# Fitting a nanobody to an L7Ae-family protein

The target was a protein from a Tissierellia bacterium containing a ribosomal protein L7Ae/L30e/S12e/Gadd45 domain. The site was largely helical, a hydrophobic patch bordered by basic side chains, and the binder was a 114-residue nanobody.

Target sequence: MNSGEVWKTKVLSLLGFAAKSGNLVTGSFAVDRALKEGSIDLLLFSEETSKKTIASFLHQRDLPSAVLTDSATMSKLTGVSNRHVFAVKRGKLAEAMIKEISRR

Starting nanobody: QVQLVESGGGLVQAGGSLRLSCAASGSDVSDGLMGWYRQAPGKQRELVAAITSEGTTFYADSVKGRFTLSRDNAKNTVYLQMNSLKPEDTAVYYCNVIGDSEYWGQGTQVTVSS

Predicted structure:
Amino acid sequence: MNSGEVWKTKVLSLLGFAAKSGNLVTGSFAVDRALKEGSIDLLLFSEETSKKTIASFLHQRDLPSAVLTDSATMSKLTGVSNRHVFAVKRGKLAEAMIKEISRR
Amino acid sequence: QVQLVESGGGLVQAGGSLRLSCAASGSDVSDGLMGWYRQAPGKQRELVAAITSEGTTFYADSVKGRFTLSRDNAKNTVYLQMNSLKPEDTAVYYCNVIGDSEYWGQGTQVTVSS
């Protein structure tokens, strides 16, 4: 089994919990605001997110990040549509996701 | 190949408790992300709880404080203790393990009567 697929599957499962527990900020505008407020430990992007957009967010804060999957799948997992940029609040969920991302 | 067998479902009155078990066989799943989903009639399947290989637990807000997830790696088993059950907890509960691949159980019915 490809270990890169396992890390992504685990992160996607945990993303669902982040959404359902109030630990997920969704959308470019909201994430930009949340980064300025300082309680964000992880950035996540859909496959459709441009490299320029990704670089823009990472220049703002040097945080762990990952590109996960297509926007439709991200929408199903998070319950919000037409979002490409996500942030996970500081806490145990972010820690668990970062650990899995480090295994990619 | 991993197989998951859920047990412990049944009929219980509101306010009661049940303990669900999910036993894995075929290979060791101690490094896996294990959890429970549920699906009520006419609804989409939803996340309930997950536990990491290190024992960190996560819960949907709707069950937080009432449900407790634990794992026993020696028995290759994960447990969901369900307290203060409500009619809205009525669903088929599915065990899920993400280890070397993603595996699902066949489900166990939980019915909470008022």

All structures and binding outcomes here were computed, and none was tested by experiment. Numbering runs sequentially along each chain, without an antibody scheme.

At the start, binder L47, A50 and F58 surrounded target F17, with F58 also reaching target L14, K92, L93 and A96. Binder L33 lay against target K10 and L14, and binder I98 against target T9 and K10. Polar links included a hydrogen bond from binder Y37 to target S13 and a salt bridge from binder E54 to target K99. Each mutant was made from, and compared with, the best design so far, called the parent.

## 1. L33F and F58I

The L33F/F58I mutant showed a large loss in predicted affinity. In CDR1, F33 kept the leucine's contacts with target K10 and L14 and added E100. In CDR2, I58 retained target L14, F17 and L93 but gave up K92 and A96. A new salt bridge from binder E54 to target R103 and a hydrogen bond from the binder T57 backbone to target K92 did not compensate. The loss could not be assigned to either mutation alone.

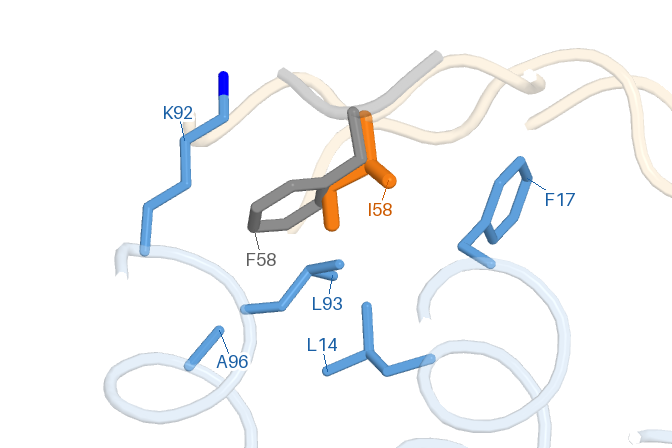
F58I beside target L14, F17, K92, L93 and A96, with the old side chain gray, the new one orange and target residues blue. The close-ups each come from a single predicted structure, whose polar contacts are dashed; the text follows the consensus of the predictions, so the two can differ.

## 2. I98L

I98L was predicted to leave the binder binding far less tightly. Isoleucine at this CDR3 position had rested on target T9 and K10, whereas leucine met S13 and L14, and the pose shifted. The hydrogen bond from the binder D31 backbone to target K10 disappeared, while binder L47 and F58 lost target G16 and L14, respectively. Because the two side chains are isomers, shape apparently mattered beyond hydrophobicity.

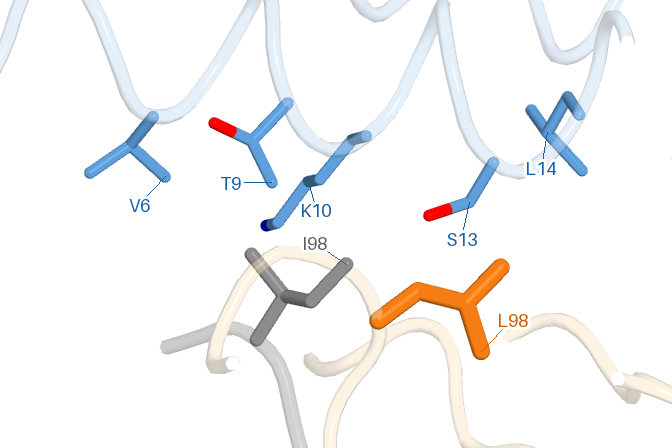
I98L with target V6, T9, K10, S13 and L14.

## 3. M34F

M34F left the binder's predicted hold on the target tighter than the parent's. Neither side chain at this CDR1 position made lasting contact with the target, but a backbone-to-backbone hydrogen bond appeared between binder D61 and target K20. This position usually points into a nanobody's core, so the ring may have acted indirectly, by adjusting the binding face. The mutant became the parent.

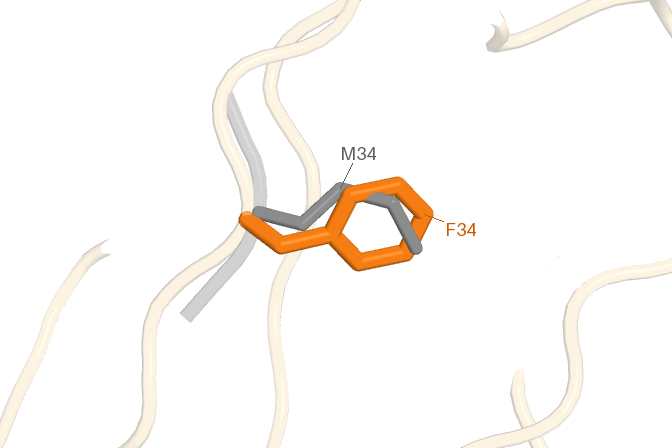
M34F, with no target residue near enough to be drawn.

## 4. I98N

With I98N, the binder held the target far less firmly in the prediction. Asparagine kept the contact with target K10 but lost T9, and binder D61 let go of target K20 and S21. A polar amide seemed a poor replacement for isoleucine's branched hydrocarbon, which can pack against a threonine methyl group and the stem of a lysine.

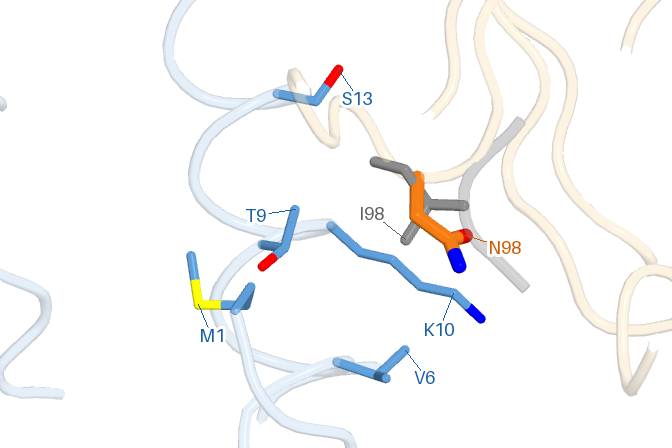
I98N with target M1, V6, T9, K10 and S13.

## 5. G99V and E102V

The G99V/E102V mutant brought a gain in predicted affinity. Before and after, these CDR3 positions only grazed the target, 99 at target V6 and 102 at target M1 and T9. Elsewhere, binder E54 gained packing against target K99, and binder E46 lost a salt bridge to target K20. These contacts did not clearly explain the gain, although replacing glycine may have stiffened the loop. Both mutations were carried forward, their separate contributions unknown.

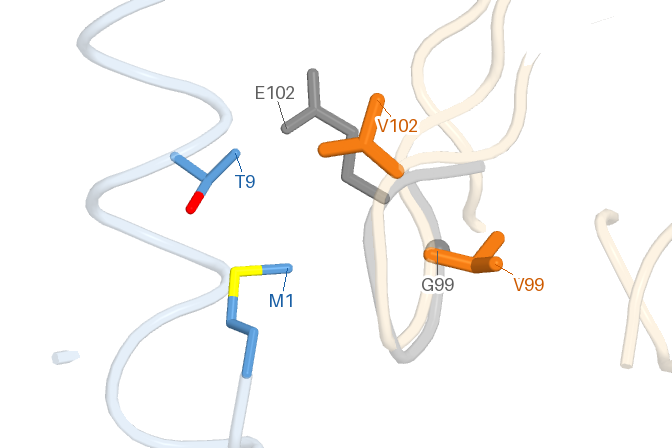
G99V and E102V with target M1 and T9.

## 6. I98W

By prediction, I98W left the binder binding much less tightly. The parent's isoleucine had fitted against target T9 and K10, but the mutant could not be placed reliably on the target. The indole was plausibly too bulky for the space beside that helix.

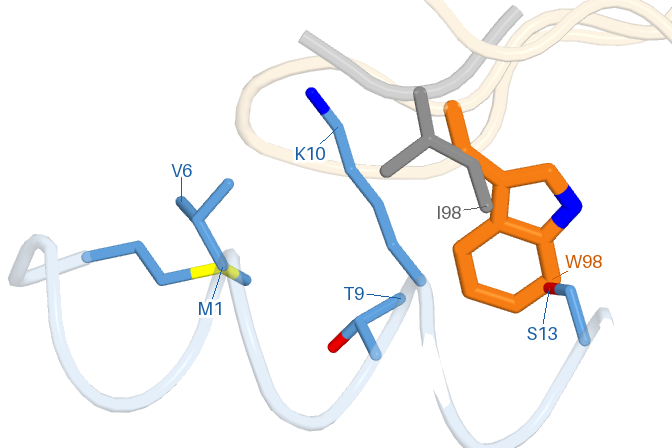
I98W with target M1, V6, T9, K10 and S13.

## 7. A50R and D100T

A50R and D100T left the modelled hold far looser than the parent's. A50 in CDR2 had sat against target F17, while D100 in CDR3 had only skimmed target M1 and V6. No dependable pose emerged for the mutant. Forcing a long, charged arginine into an alanine's place beside an aromatic ring was the likelier cause, though the pair did not isolate it.

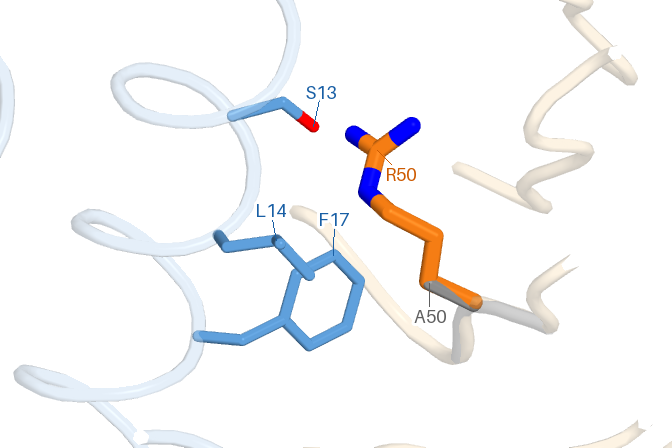
A50R, laid onto the parent's pose, with target S13, L14 and F17.

## 8. F58N and V102E

With F58N and V102E, the binder was predicted to hold the target much less firmly. N58 kept target F17 and L93 and hydrogen-bonded to S21, but lost L14, K92 and A96. Binder Y37 gained contact with target F17. The restored E102 brushed target M1 but no longer T9. Placing an amide on a hydrophobic patch may have been costly, as may undoing part of the earlier CDR3 change.

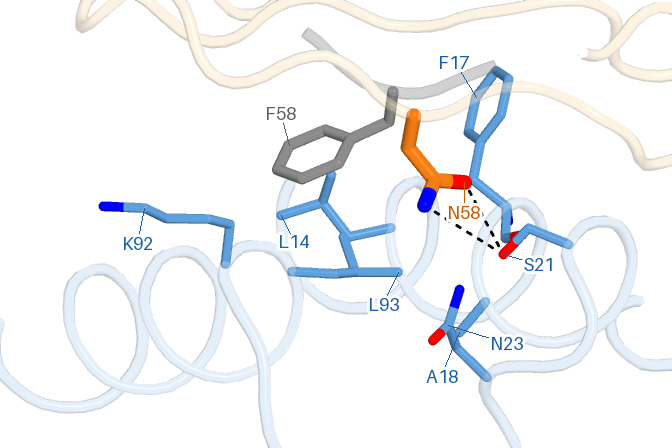
F58N with target L14, F17, A18, S21, N23, K92 and L93.

## 9. E54L and D100R

The E54L/D100R mutant roughly matched the parent in predicted affinity. In CDR2, L54 gave up the glutamate's salt bridge and packing with target K99, leaving a glancing contact. R100, like the aspartate, hardly met target M1 and V6. Unless the two effects cancelled, the salt bridge was worth little, as is common for ion pairs exposed to water. Neither mutation was kept.

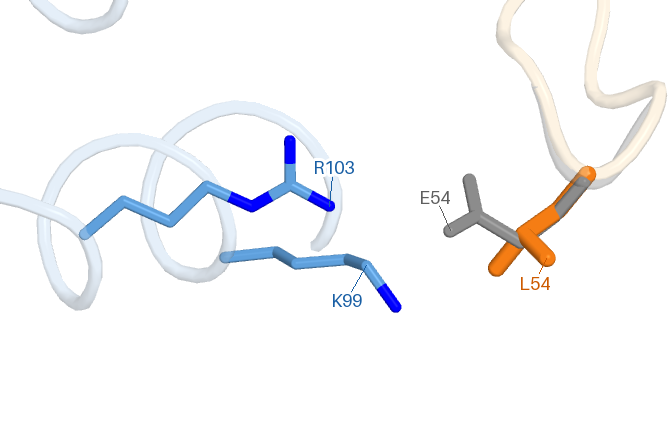
E54L with target K99 and R103.

## 10. V102Y

V102Y was expected to leave the binder binding less tightly. Valine had only grazed target M1 and T9, whereas tyrosine packed against T9. The added contact did not explain the loss, and it showed that touching more of the target need not improve a design.

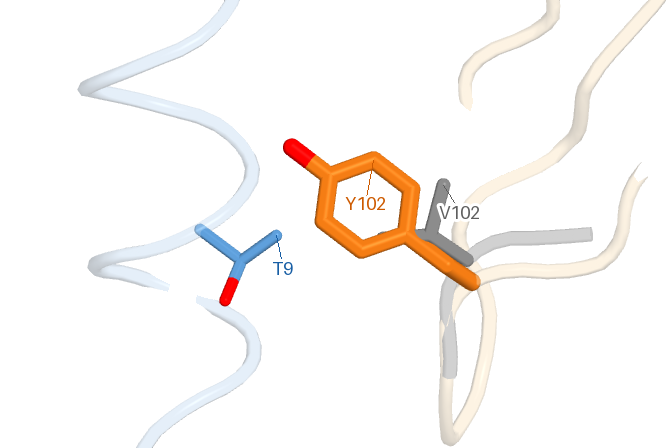
V102Y with target T9.

## 11. F58V

F58V made the computed hold on the target tighter than the parent's. Valine kept target F17 and L93 while giving up L14, K92 and A96. Binder Y37, in the framework, traded its hydrogen bond to target S13 for packing against F17. A compact nonpolar residue may have let the binder settle better around that ring. The Y37 contact was no guarantee, since it had also appeared with F58N/V102E. This mutant became the parent.

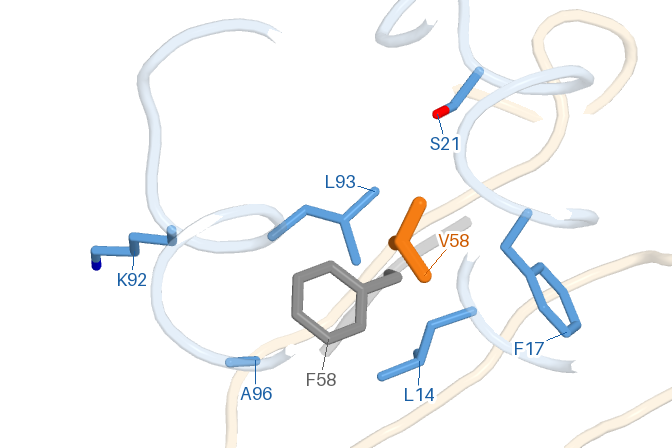
F58V with target L14, F17, S21, K92, L93 and A96.

## 12. E54T

With E54T, the binder held the target about as firmly in the prediction. The shorter, neutral threonine scarcely reached target K99, losing both the packing and the salt bridge. With no second mutation to mask an effect, this was cleaner evidence that the ion pair was dispensable. The parent kept E54.

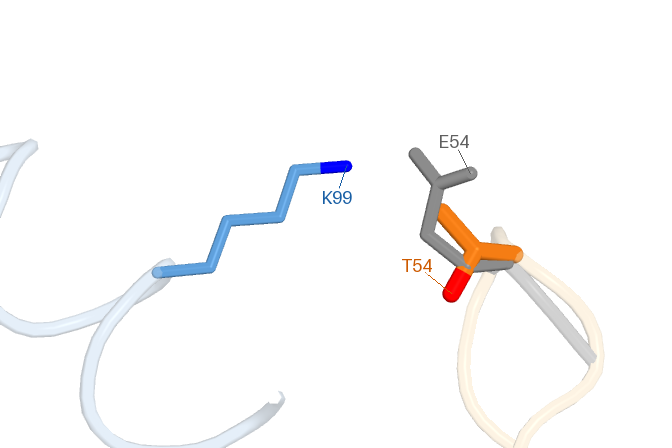
E54T with target K99.

## 13. T52R and Y59H

The T52R/Y59H mutant suffered a large loss in predicted affinity. Both CDR2 residues had made only marginal contacts, T52 with target A96 and Y59 with target K20 and S21. The mutant had no trustworthy pose, so contacts could not explain the result. Arginine might have crowded the helix around target A96, or histidine might have disturbed the binder's own packing.

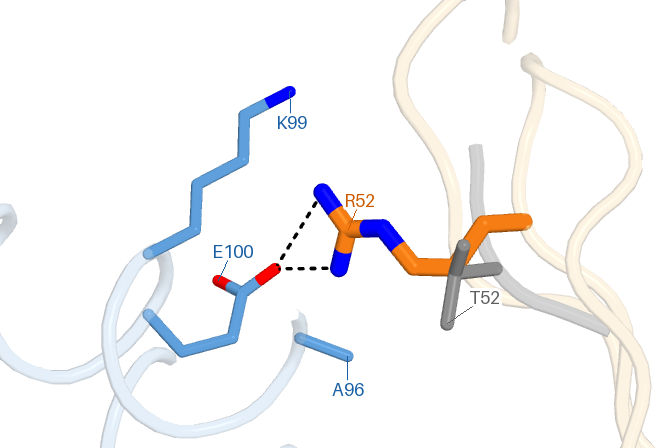
T52R with target A96, K99 and E100.

## 14. I98E

I98E was predicted to leave the binder bound less tightly. Glutamate still lay against target K10 and formed hydrogen bonds to its backbone and to target S13, but lost T9. The new bonds probably failed to repay the lost nonpolar fit and the cost of stripping water from a carboxylate.

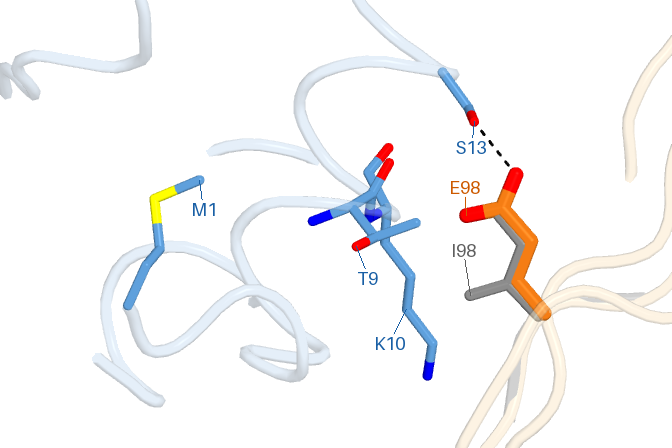
I98E with target M1, T9, K10 and S13.

## 15. L33I and V58F

L33I and V58F left the predicted hold much looser than the parent's. I33 kept target K10 but lost L14, while F58 recovered target L14, K92 and A96. Binder Y37 came away from target F17, and binder D61 from target K20 and S21. Reversing F58V was already expected to cost something, and the size of this drop suggested that moving the branch point at binder position 33 added to it.

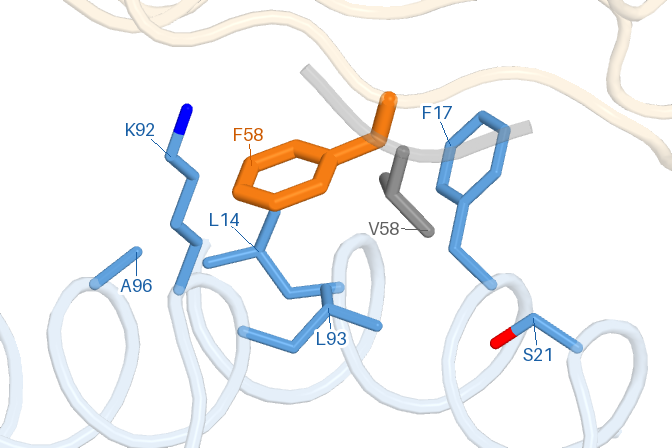
V58F with target L14, F17, S21, K92, L93 and A96.

## 16. S101G

With S101G, the binder was computed to hold the target about as firmly. Serine and glycine at this CDR3 position both merely brushed target M1, so the side chain appeared to contribute little. Binder T56 gained contact with target A96, without evident benefit. The mutation was not kept.

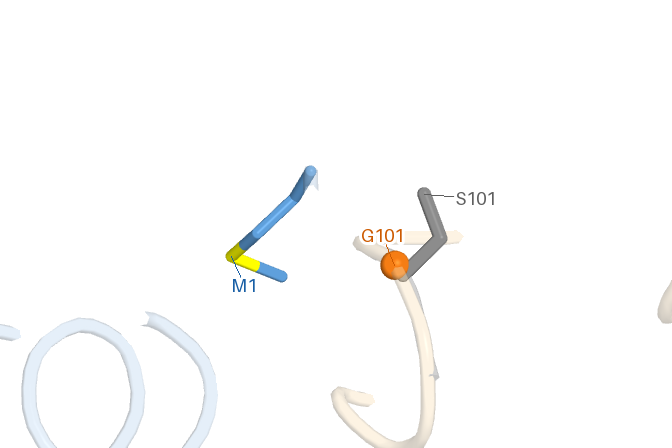
S101G with target M1.

## 17. L33H

The L33H mutant showed a steep fall in predicted affinity. Histidine preserved the contacts with target K10 and L14 and added a hydrogen bond to E100. Binder V58 gained target S21, and binder I98 gained target S13. However, binder Y37 lost target F17, binder L47 lost target G16, and binder D61 lost its backbone bond to target K20. The polar ring seemed to have unsettled the wider interface.

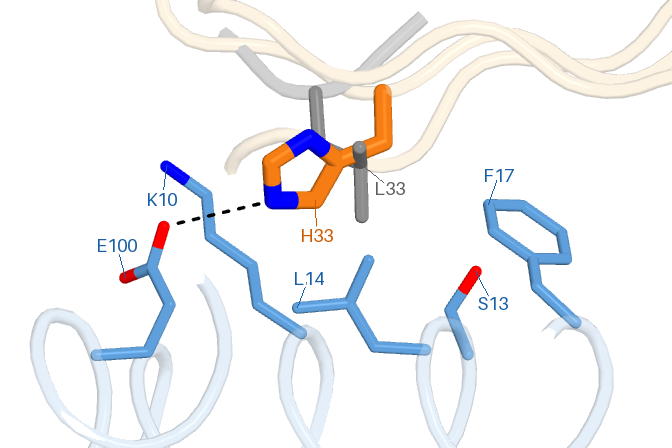
L33H with target K10, S13, L14, F17 and E100.

## 18. T56S and V58F

By prediction, T56S and V58F left the binder binding less tightly. In CDR2, T56 had rested against target K92, whereas serine, lacking its methyl group, made no stable contact. F58 regained its broader footprint, and binder Y37 switched from packing against target F17 back to hydrogen-bonding with S13. The reversion alone could have accounted for the loss, leaving the effect of T56S uncertain.

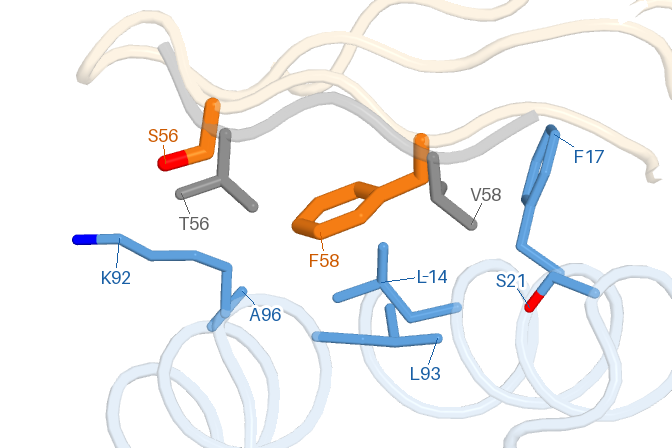
V58F and T56S with target L14, F17, S21, K92, L93 and A96.

## 19. D31W

D31W left the modelled hold about as it was. At this CDR1 position, tryptophan lost the aspartate's salt bridges to target K10 and R103 but kept the backbone hydrogen bond to K10. Binder E54 also lost its packing and salt bridge with target K99, while binder T56 gained target A96. The ion pairs again appeared dispensable, and the parent stayed unchanged.

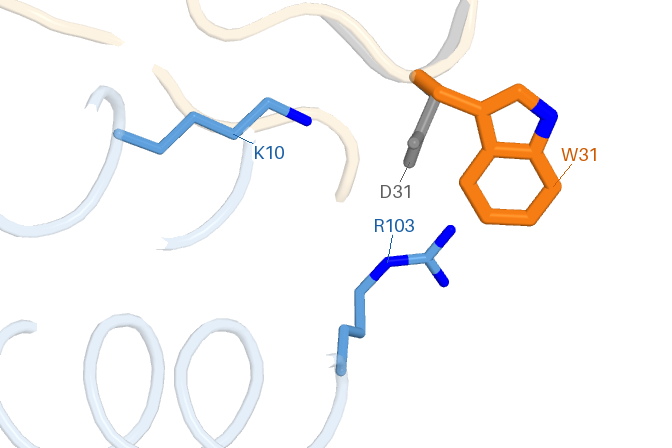
D31W with target K10 and R103.

## What the target wanted from a binder

The best design carried M34F, F58V, G99V and E102V. Its predicted binding was far better than the starting nanobody's, and its interface was modelled with confidence.

Final nanobody: QVQLVESGGGLVQAGGSLRLSCAASGSDVSDGLFGWYRQAPGKQRELVAAITSEGTTVYADSVKGRFTLSRDNAKNTVYLQMNSLKPEDTAVYYCNVIVDSVYWGQGTQVTVSS

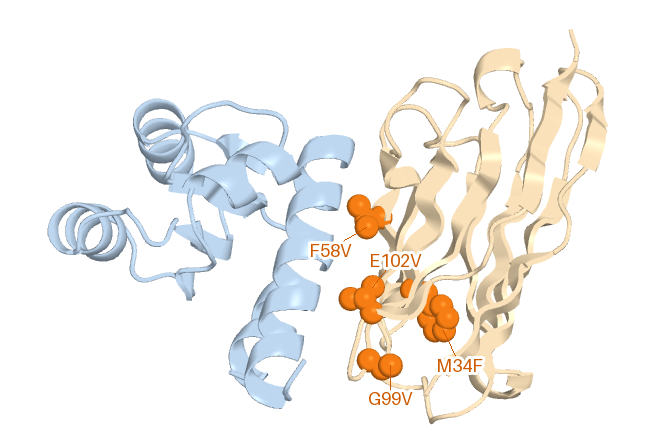
The final complex, with the target pale blue, the binder pale orange and the side chains that differ from the start as orange spheres.

The predictions favored closely fitted nonpolar side chains along the target helix from T9 to F17. Binder position 98 needed isoleucine, which outperformed leucine, asparagine, tryptophan and glutamate. Binder position 33 did best as leucine, though only histidine was tried there alone. Around target F17, the favored arrangement was binder Y37, L47, a small A50 and V58, with valine preferred to phenylalanine despite its smaller footprint. The backbone bond from binder D61 to target K20 accompanied this fit. Away from the main contacts, the predictions favored binder F34 and the pair V99 and V102.

Binder positions 31, 54 and 101 tolerated the substitutions tried, and salt bridges to the target's basic rim seemed optional. The predictions argued against bulky or polar residues at binder position 98, histidine at 33 and tyrosine at 102, and, less certainly because they came in double mutants, arginine at 50 or 52 and asparagine at 58. Overall, they favored preserving the nonpolar fit over adding side-chain hydrogen bonds within it.